The target was a zeta toxin domain-containing protein from Hypocreales.

Target sequence: MEPPRLLPERCVIICAFVASGKTWLTTNSKNLGLSGFNVLDLDSSVIPKENGQRASNFKELYMAKVRESIAPNTIVLISTHEEIRSALVEEGLNYALVYPVRDLKGEWIRRLRSRKSPEGLIDIVHKDWSSMLDECENQGGCSHYALEKGLYLSDMIGNIMEGMLPGTC

Starting binder sequence: VKHLDFSVLLKIQRRLQRLFRKYPDVRRSFYRRRFPMSHEDEIRFFEERVGDDPEFRELIELLKAAQ

Backbone model:
């Protein structure tokens, strides 16, 4: 096992469940006292599809984007792909895993519908809610942050940064 | 642009969370904006809505200093 890789000063990697508010945080990154940080939203679409399908080397390409994004004073937002969560652990990259409290399925379906998410994504969340949360809750090698009713990533960002960055306060 | 003072950022974050808890309508208004605010507009937004509440006087000053 490789030794843990130290992130640059004030660099935080956040893996956040769908509909947690990554886009809002990115768009409003100069507010909420965050003006000194770069907030980078690495949506899976940053890796071009091959013939309408996810690239065969998606994991390698995505992790290259993650590594390129690691910099001082930077918040790197990524989606909760299982293969990426595992890759972060294997590379010794510490991260925060953000997901909803289990009883919030109804709220999450409403969030997805209100933002007009694809019906296929809504169907996946509806069918696989319990297994998706089981995967998050059982994920090792990261710090866990649960979203309570009505909360978004922007509501938790101070708590996450305090917990992830040593020597704060 | 100043060096980040992480303790100031955490003070801002803690006070913002208390503000949004005490004033849910202010939270809704802030999150419903279509465009990000300038630093000046953010300060004005909070001064106009909670400037008379002494509990949040320090938050306003922290936001001003963070520019």
């Amino acid at each position: 096992m490789e030794p843990p890789r130290l992130l640059p000063e004030r660099c935080v990697i956040i893996c956040a469940f769908v509909a947690s508010g990554k886009t809002w945080l990115t768009t409003n990154s100069k507010n909420l006292g965050l003006s000194g940080f770069n907030v980078l939203d690495l949506d899976s679409s940053v890796i071009p599809k091959e013939n309408g399908q996810r690239a065969s080397n998606f994991k390698e390409l995505y992790m290259a984007k993650v590594r390129e994004s690691i910099a001082p004073n930077t918040i790197v937002l990524i989606s909760t792909h299982e293969e990426i969560r595992s890759a972060l652990v294997e590379e010794g990259l510490n991260y925060a895993l953000v997901y909803p409290v289990r009883d919030l399925k109804g709220e999450w379906i409403r969030r997805l519908r209100s933002r007009k998410s694809p019906e296929g994504l809504i169907d996946i969340v509806h069918k696989d809610w319990s297994s998706m949360l089981d995967e998050c809750e059982n994920q090792g090698g990261c710090s866990h942050y649960a979203l309570e009713k009505g909360l978004y990533l922007s509501d938790m960002i101070g708590n996450i940064m305090e917990g992830m960055l040593p020597g704060t306060c | 642009v100043k060096h980040l003072d992480f303790s100031v950022l955490l003070k801002i974050q803690r006070r913002l969370q208390r503000l949004f808890r005490k004033y849910p309508d202010v939270r809704r208004s802030f999150y419903r904006r279509r465009f990000p605010m300038s630093h000046e507009d953010e300060i004005r937004f909070f001064e106009e809505r909670v400037g008379d509440d002494p509990e949040f006087r320090e938050l306003i000053e922290l936001l001003k200093a963070a520019q």

Every structure and binding outcome described here was predicted by computation, not measured.

## Candidate 1

Arg33→Pro/Phe35→Ser/Pro36→Gly reduced predicted binding. All three mutations lay in the binder loop after helix 2, where Pro36 had rested against target Thr27. Moving a proline and adding a glycine may have reshaped the loop, but no reliable pose emerged to show this. The starting design remained the template for further mutations.

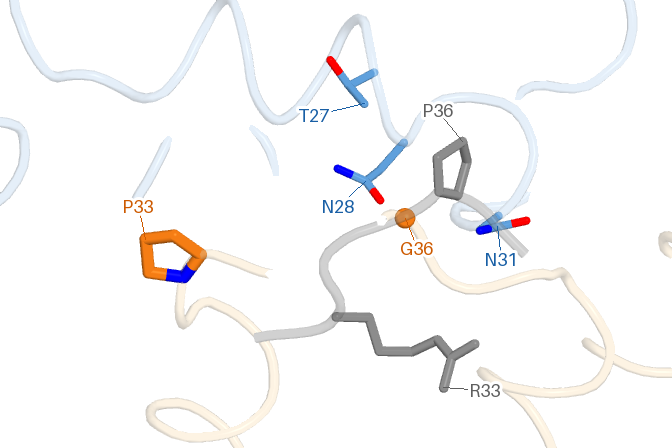
Pro36→Gly and Arg33→Pro near target Thr27, Asn28 and Asn31, with old side chains gray, new ones orange and target residues blue. These views use one predicted model apiece and draw its polar contacts as dashes; the text goes by what most predictions agree on, which may be fewer bonds.

## Candidate 2

Predicted binding after Ser7→Glu/Leu9→Phe/Pro36→Gly improved greatly. On helix 1, Phe9 kept leucine's contacts with target Leu34, Phe37 and Met161 and traded Gly33 for Gly158, plausibly filling this nonpolar patch better. Gly36 made backbone hydrogen bonds to target Thr27 and Asn28, perhaps helped by its flexibility. Position 7 stayed clear of the target. This combination became the template.

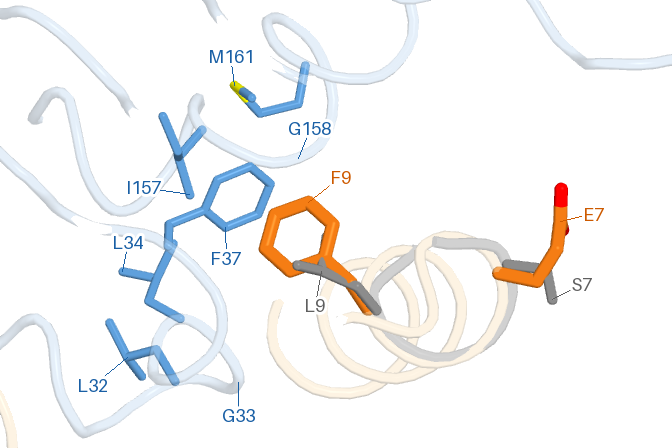
Leu9→Phe and Ser7→Glu, with target Leu34, Phe37, Gly158 and Met161.

## Candidate 3

Phe9→Trp/Leu10→Lys/Gly36→Tyr was flagged for a possible large affinity loss and was dropped. Its pose was too uncertain to interpret. Tryptophan might have overfilled Phe9's patch, and tyrosine might have hindered the loop's backbone bonds. Lys10 could in principle have paired with target Glu162, which Leu10 had touched, but no benefit was apparent.

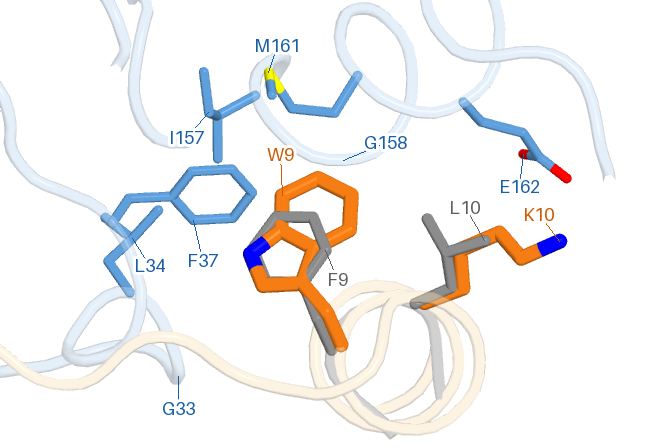
Phe9→Trp and Leu10→Lys laid onto the template's pose, near target Phe37, Met161 and Glu162.

## Candidate 4

After Leu4→Glu/Arg33→Ile/Glu42→Lys, predicted affinity was much lower, so the template stood. Glu4 lost leucine's packing against target Arg10, Gly36, Phe37 and Asn73, and Ile33 lost a backbone bond to target Trp24. On helix 3, Lys42 exchanged hydrogen bonds to target Asn31 and Leu32 for one to the Lys30 backbone. Helix 1 also shed several nonpolar contacts, suggesting poorer seating.

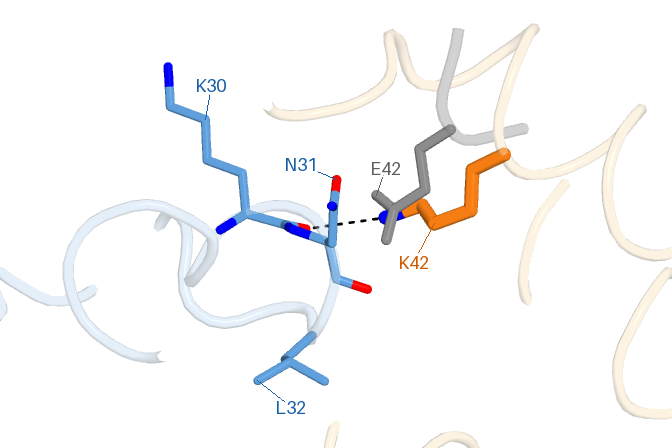
Glu42→Lys beside target Lys30, Asn31 and Leu32.

## Candidate 5

The Tyr31→Lys/Phe35→Tyr/Glu42→Ser variant was predicted to bind worse and was set aside. On helix 2, Lys31 kept a hydrogen bond to target Ser154 and formed a salt bridge with Asp155, but lacked the ring that had packed against target Trp24 and Tyr152. Ser42 still bonded to target Asn31, Tyr35 made no lasting contact, and binder Gly36 lost its backbone bonds. The new charge pair apparently did not cover these losses.

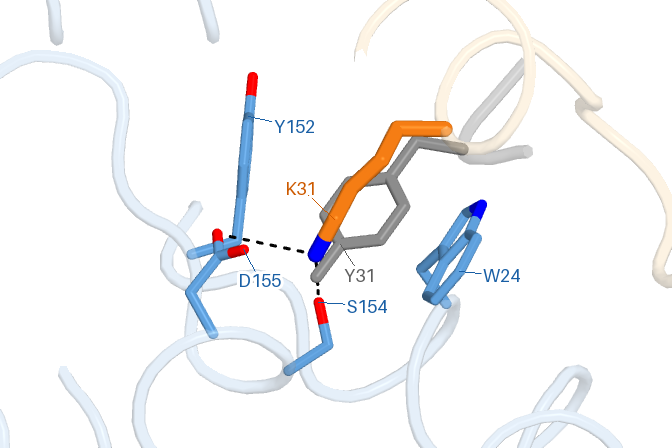
Tyr31→Lys among target Trp24, Tyr152, Ser154 and Asp155.

## Candidate 6

Carrying Leu10→Phe/Arg27→His/Arg33→Tyr, the binder formed a weaker predicted interaction than the template and was not kept. Arg27 on helix 2 had formed a salt bridge with target Asp155 and a hydrogen bond to the Gly150 backbone. Shorter, mostly neutral histidine bonded only to Asp155. Phe10 added contact with target Met161 and Tyr33 preserved the backbone bond to target Trp24, but binder Gly36 again lost its bonds.

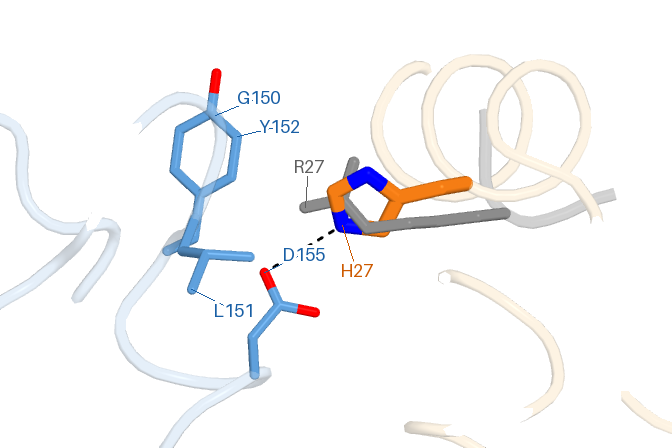
Arg27→His near target Gly150 and Asp155.

## Candidate 7

Phe9→Leu/Leu10→Met/Gln13→Leu sharply reduced predicted binding and was discarded. No dependable pose was obtained. Leu9 undid the earlier enlargement, Met10 changed the side chain facing target Glu162, and Leu13 lacked the amide that had bonded to the target Leu32 backbone. Any of these helix 1 changes could have contributed.

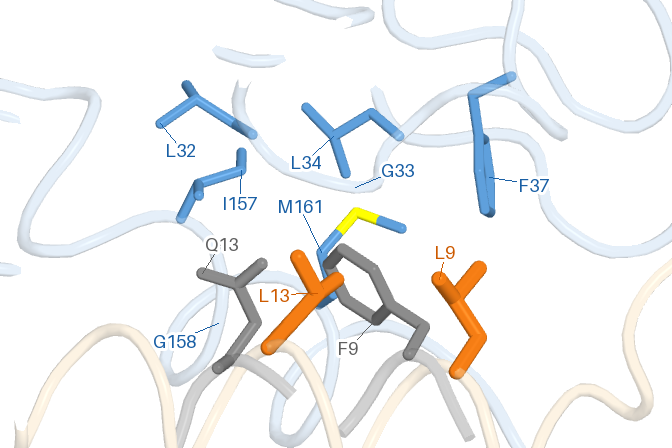
Phe9→Leu and Gln13→Leu near target Leu32, Leu34, Gly158 and Met161.

## Candidate 8

Predicted binding after Leu10→Lys/Glu42→Lys/Leu63→Ala deteriorated severely, leaving the template unchanged and giving no trustworthy pose. Both lysines had appeared in earlier losses, and Lys42 may have been unwelcome near the positive target Lys30. Leu63 on helix 4 had only grazed target Gly33, so shortening it might instead have affected the binder's own fold.

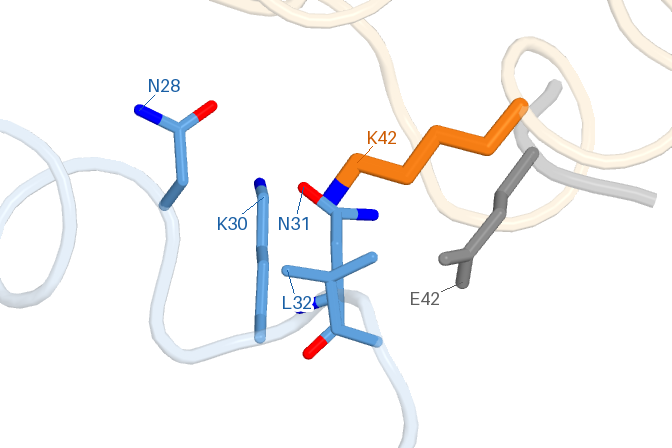
Glu42→Lys laid onto the template's pose, near target Lys30, Asn31 and Leu32.

## Candidate 9

Phe35→Ser/Ser38→Pro/Glu42→Ala was flagged for a possible affinity gain and became the template. Ala42 gave up glutamate's hydrogen bonds but still packed against target Asn31, while binder His39 gained a bond to Asn31 and contact with target Lys30. Binder Phe9 reached target Ile157, although binder Leu4 pulled away. Positions 35 and 38 hardly met the target before or after, so they may have acted through loop shape.

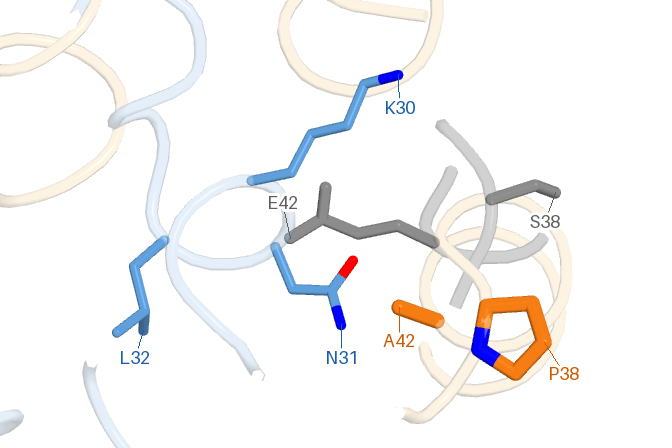
Glu42→Ala and Ser38→Pro near target Lys30, Asn31 and Leu32.

## Candidate 10

After Lys2→Tyr/Gln17→Leu/Leu63→Val, predicted affinity was far lower, and the candidate was dropped. Tyr2, at the start of helix 1, touched target Asn73 just as lysine had. Leu17 lost glutamine's faint contact with target Ser154 and Asp155, and position 63 stayed marginal. These small differences did not explain so large a loss.

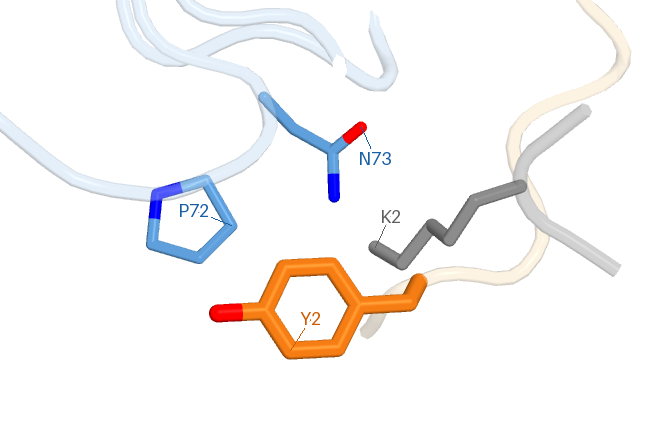
Lys2→Tyr near target Pro72 and Asn73, with the old binder laid onto the new pose.

## Candidate 11

The Leu4→Ile/Arg18→Glu/Pro38→Ser variant bound worse in the prediction and was not retained. Positions 4 and 18 had no lasting target contact in either form, and position 38 only brushed target Asn31. However, binder Arg14 lost its salt bridge to target Glu162, and binder Phe9 shifted off target Gly33 and Ile157 toward Phe37, suggesting an indirect effect on helix 1.

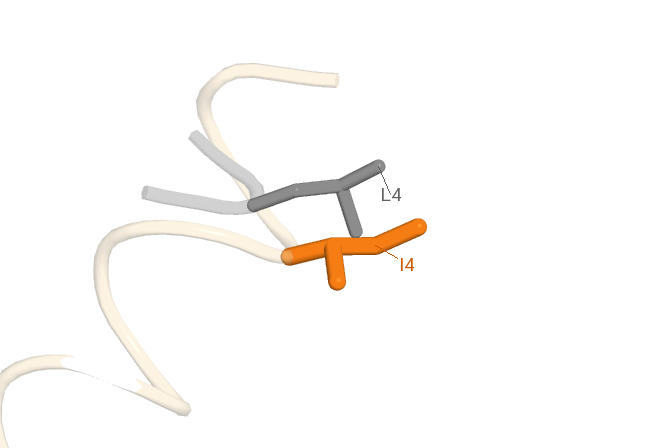
Leu4→Ile, with no target residue close enough to be drawn.

## Candidate 12

Carrying Gly36→Glu/His39→Gln/Gln67→Tyr, the binder formed a much weaker predicted interaction, so the template stayed. Gln39 lost histidine's packing on target Lys30 and its hydrogen bond to Asn31, while Glu36 lost glycine's light touch on target Thr27 and Asn28. Tyr67 picked up both of His39's contacts, but a probably mobile chain end may have been a poor substitute.

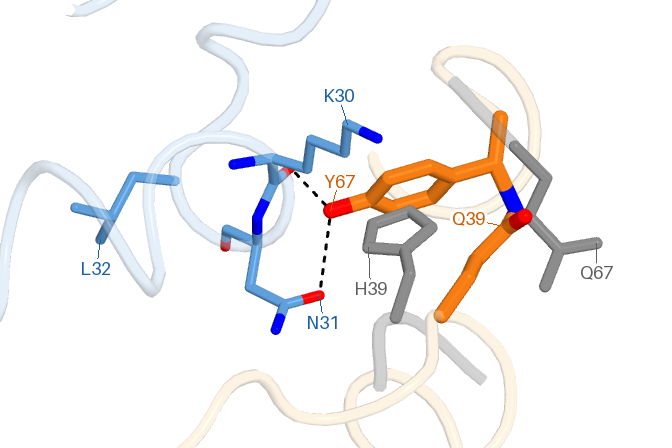
His39→Gln and Gln67→Tyr beside target Lys30 and Asn31.

## Candidate 13

Gln17→Phe/Arg27→Lys/Ala66→Gly lowered predicted binding and was set aside. Lys27 preserved the salt bridge to target Asp155 but, like histidine before it, missed the target Gly150 backbone. Arginine's broad guanidinium group seemed better suited to reaching both. Positions 17 and 66 remained peripheral, and binder Tyr31 lost some packing against target Ser154.

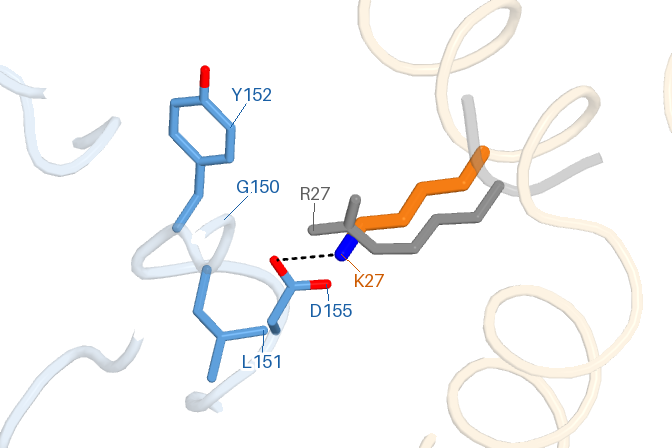
Arg27→Lys near target Gly150 and Asp155.

## Candidate 14

Predicted binding after Asp5→Phe/Gln17→Asn/Gly36→Met deteriorated markedly, and the template was kept. Phe5 went beyond aspartate's slight contact to cover target Arg10, Gly36, Phe37 and Asn73. Met36 packed against target Thr27 and Lys30, while Asn17 only grazed target Asp155. The added packing did not account for the loss, though replacing glycine may have strained the loop.

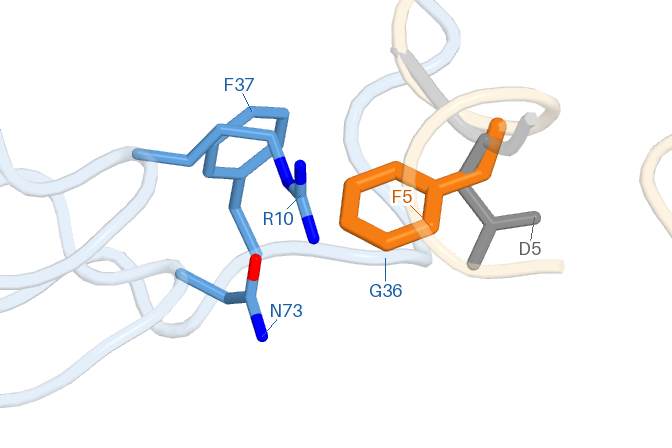
Asp5→Phe against target Arg10, Gly36, Phe37 and Asn73.

## Candidate 15

Arg27→Leu/Tyr31→Phe/Met37→Phe was flagged for a possible steep affinity loss and was discarded. No credible pose remained. Leu27 could not form a salt bridge with target Asp155, and Phe31 lacked the hydroxyl for bonding to target Ser154 and Asp155, so this polar site probably lost its main partners. Met37 had bonded to target Asn31 through its backbone, leaving the effect of that swap unclear.

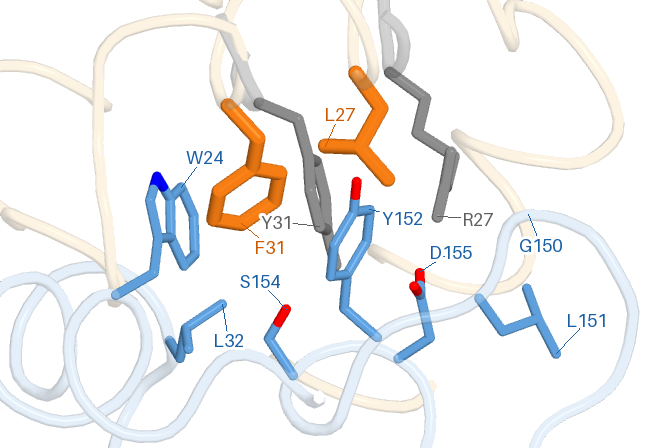
Tyr31→Phe and Arg27→Leu laid onto the template's pose, near target Gly150, Ser154 and Asp155.

## Candidate 16

After His3→Asp/Leu16→Ala/Ala42→Gly, predicted affinity was substantially lower, and the template stood. Ala16 on helix 1 no longer reached target Leu32, and Asp3 lost a faint contact with target Arg10. Gly42 largely withdrew from target Asn31, and binder Met37 and His39 lost their bonds to it too. Glycine may have loosened helix 3 as well as removing a contact.

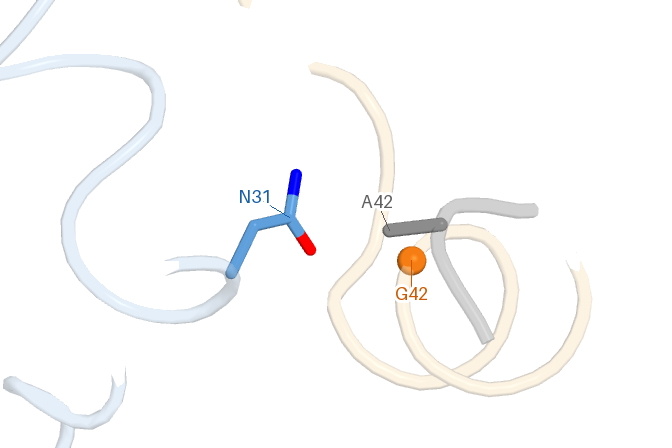
Ala42→Gly beside target Asn31.

## Candidate 17

The Val1→Arg/Phe6→Tyr/Leu16→Tyr variant was predicted to bind better and became the template. Tyr6 kept its packing on target Arg10, Phe37 and Leu165 and now bonded to the Met161 backbone. Tyr16 stayed against target Leu32 and added a bond to the Asn31 backbone. Both rings thus seemed to place a hydroxyl usefully at the edge of a nonpolar patch. Binder Gln17 also gained a bond to target Asn159, while position 1 remained out of contact.

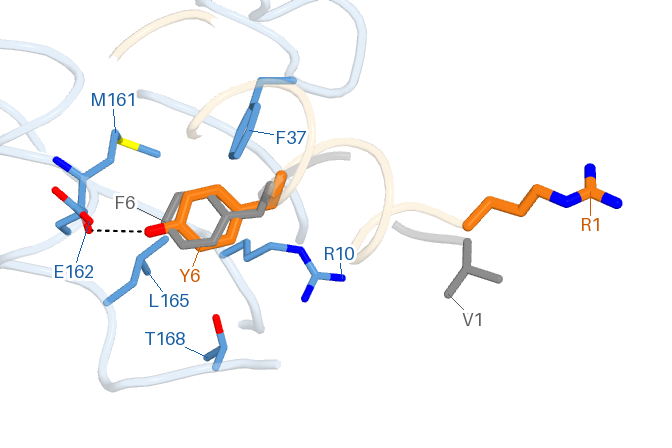
Phe6→Tyr and Val1→Arg, with target Arg10, Phe37, Met161 and Leu165.

## Candidate 18

Carrying Asp5→Asn/Phe9→Asp/Ala66→Ile, the binder formed a far weaker predicted interaction and was not kept. Asp9 found hydrogen bonds to target Ser35 and Gly36 but abandoned target Ile157, Gly158 and Met161, probably because a small charged group suited that nonpolar surface poorly. Binder Tyr6 also lost its backbone partner. Asn5 loosened its contact with target Gly36, while Ile66 settled against target Lys30.

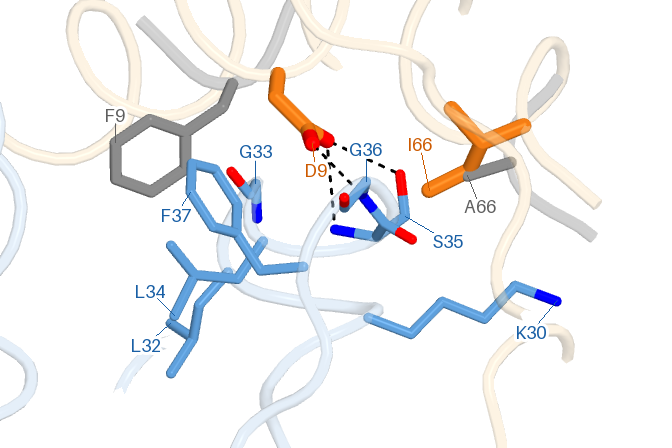
Phe9→Asp and Ala66→Ile near target Lys30, Leu34, Ser35 and Gly36.

## Candidate 19

Lys2→Pro/Pro38→Ile/Gln67→Asn reduced predicted binding, leaving the template in place. Pro2 still touched target Asn73, and positions 38 and 67 remained marginal. Binder Arg34 lost its packing against target Arg115, possibly because the loop shifted without its proline, but the contacts otherwise explained little.

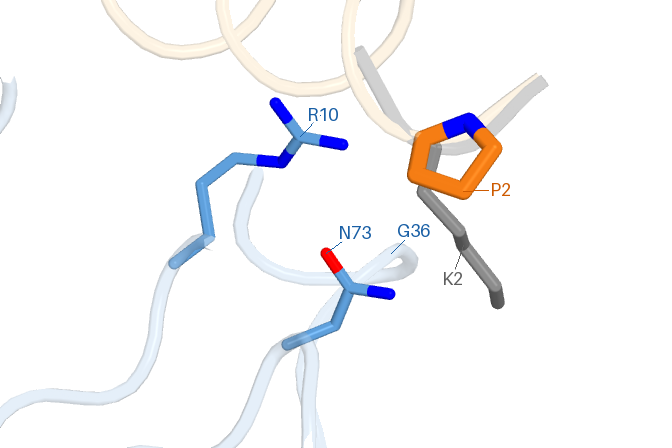
Lys2→Pro near target Arg10, Gly36 and Asn73.

## The final design

Candidate 17 was the best overall, with a confidently modelled interface and far better predicted binding than the start. It carried Val1→Arg/Phe6→Tyr/Ser7→Glu/Leu9→Phe/Leu16→Tyr/Phe35→Ser/Pro36→Gly/Ser38→Pro/Glu42→Ala.

Final binder sequence: RKHLDYEVFLKIQRRYQRLFRKYPDVRRSFYRRRSGMPHEDAIRFFEERVGDDPEFRELIELLKAAQ

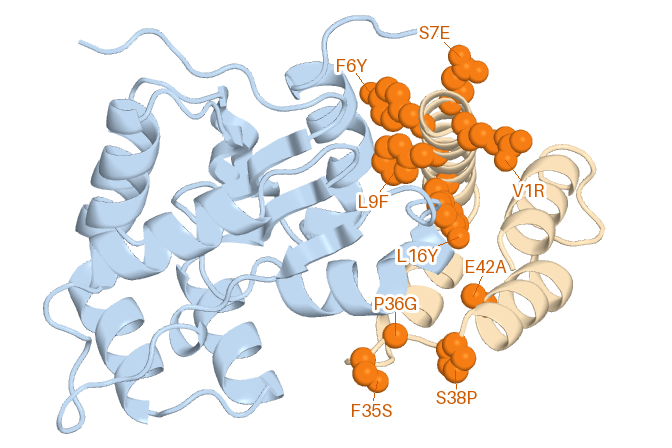
The final complex, with the target pale blue, the binder pale orange and side chains that differ from the start as orange spheres.

## What the predictions favored

Mutations always came in groups, so these preferences were inferred. On binder helix 1, the predictions favored Phe9 against target Leu34, Ile157 and Met161, flanked by tyrosines at 6 and 16 that both packed and bonded to the target backbone. Binder Gln13 supplied an amide for the target Leu32 backbone, and binder Arg14 a charge for target Glu162.

On helix 2, they favored Arg27 and Tyr31 as partners for target Asp155, with binder Phe30 and Tyr31 against target Trp24. Along target Thr27 to Asn31, they favored a binder loop containing Gly36 and Pro38, followed by His39 and a small, helix-friendly Ala42.

Changes to avoid included replacing Phe9, Arg27 or Tyr31, putting lysine at 10 or 42, adding bulk at 36, and trimming position 16 to alanine or 42 to glycine. Extra contacts at the binder's ends did not rescue predicted binding when these central positions were disturbed.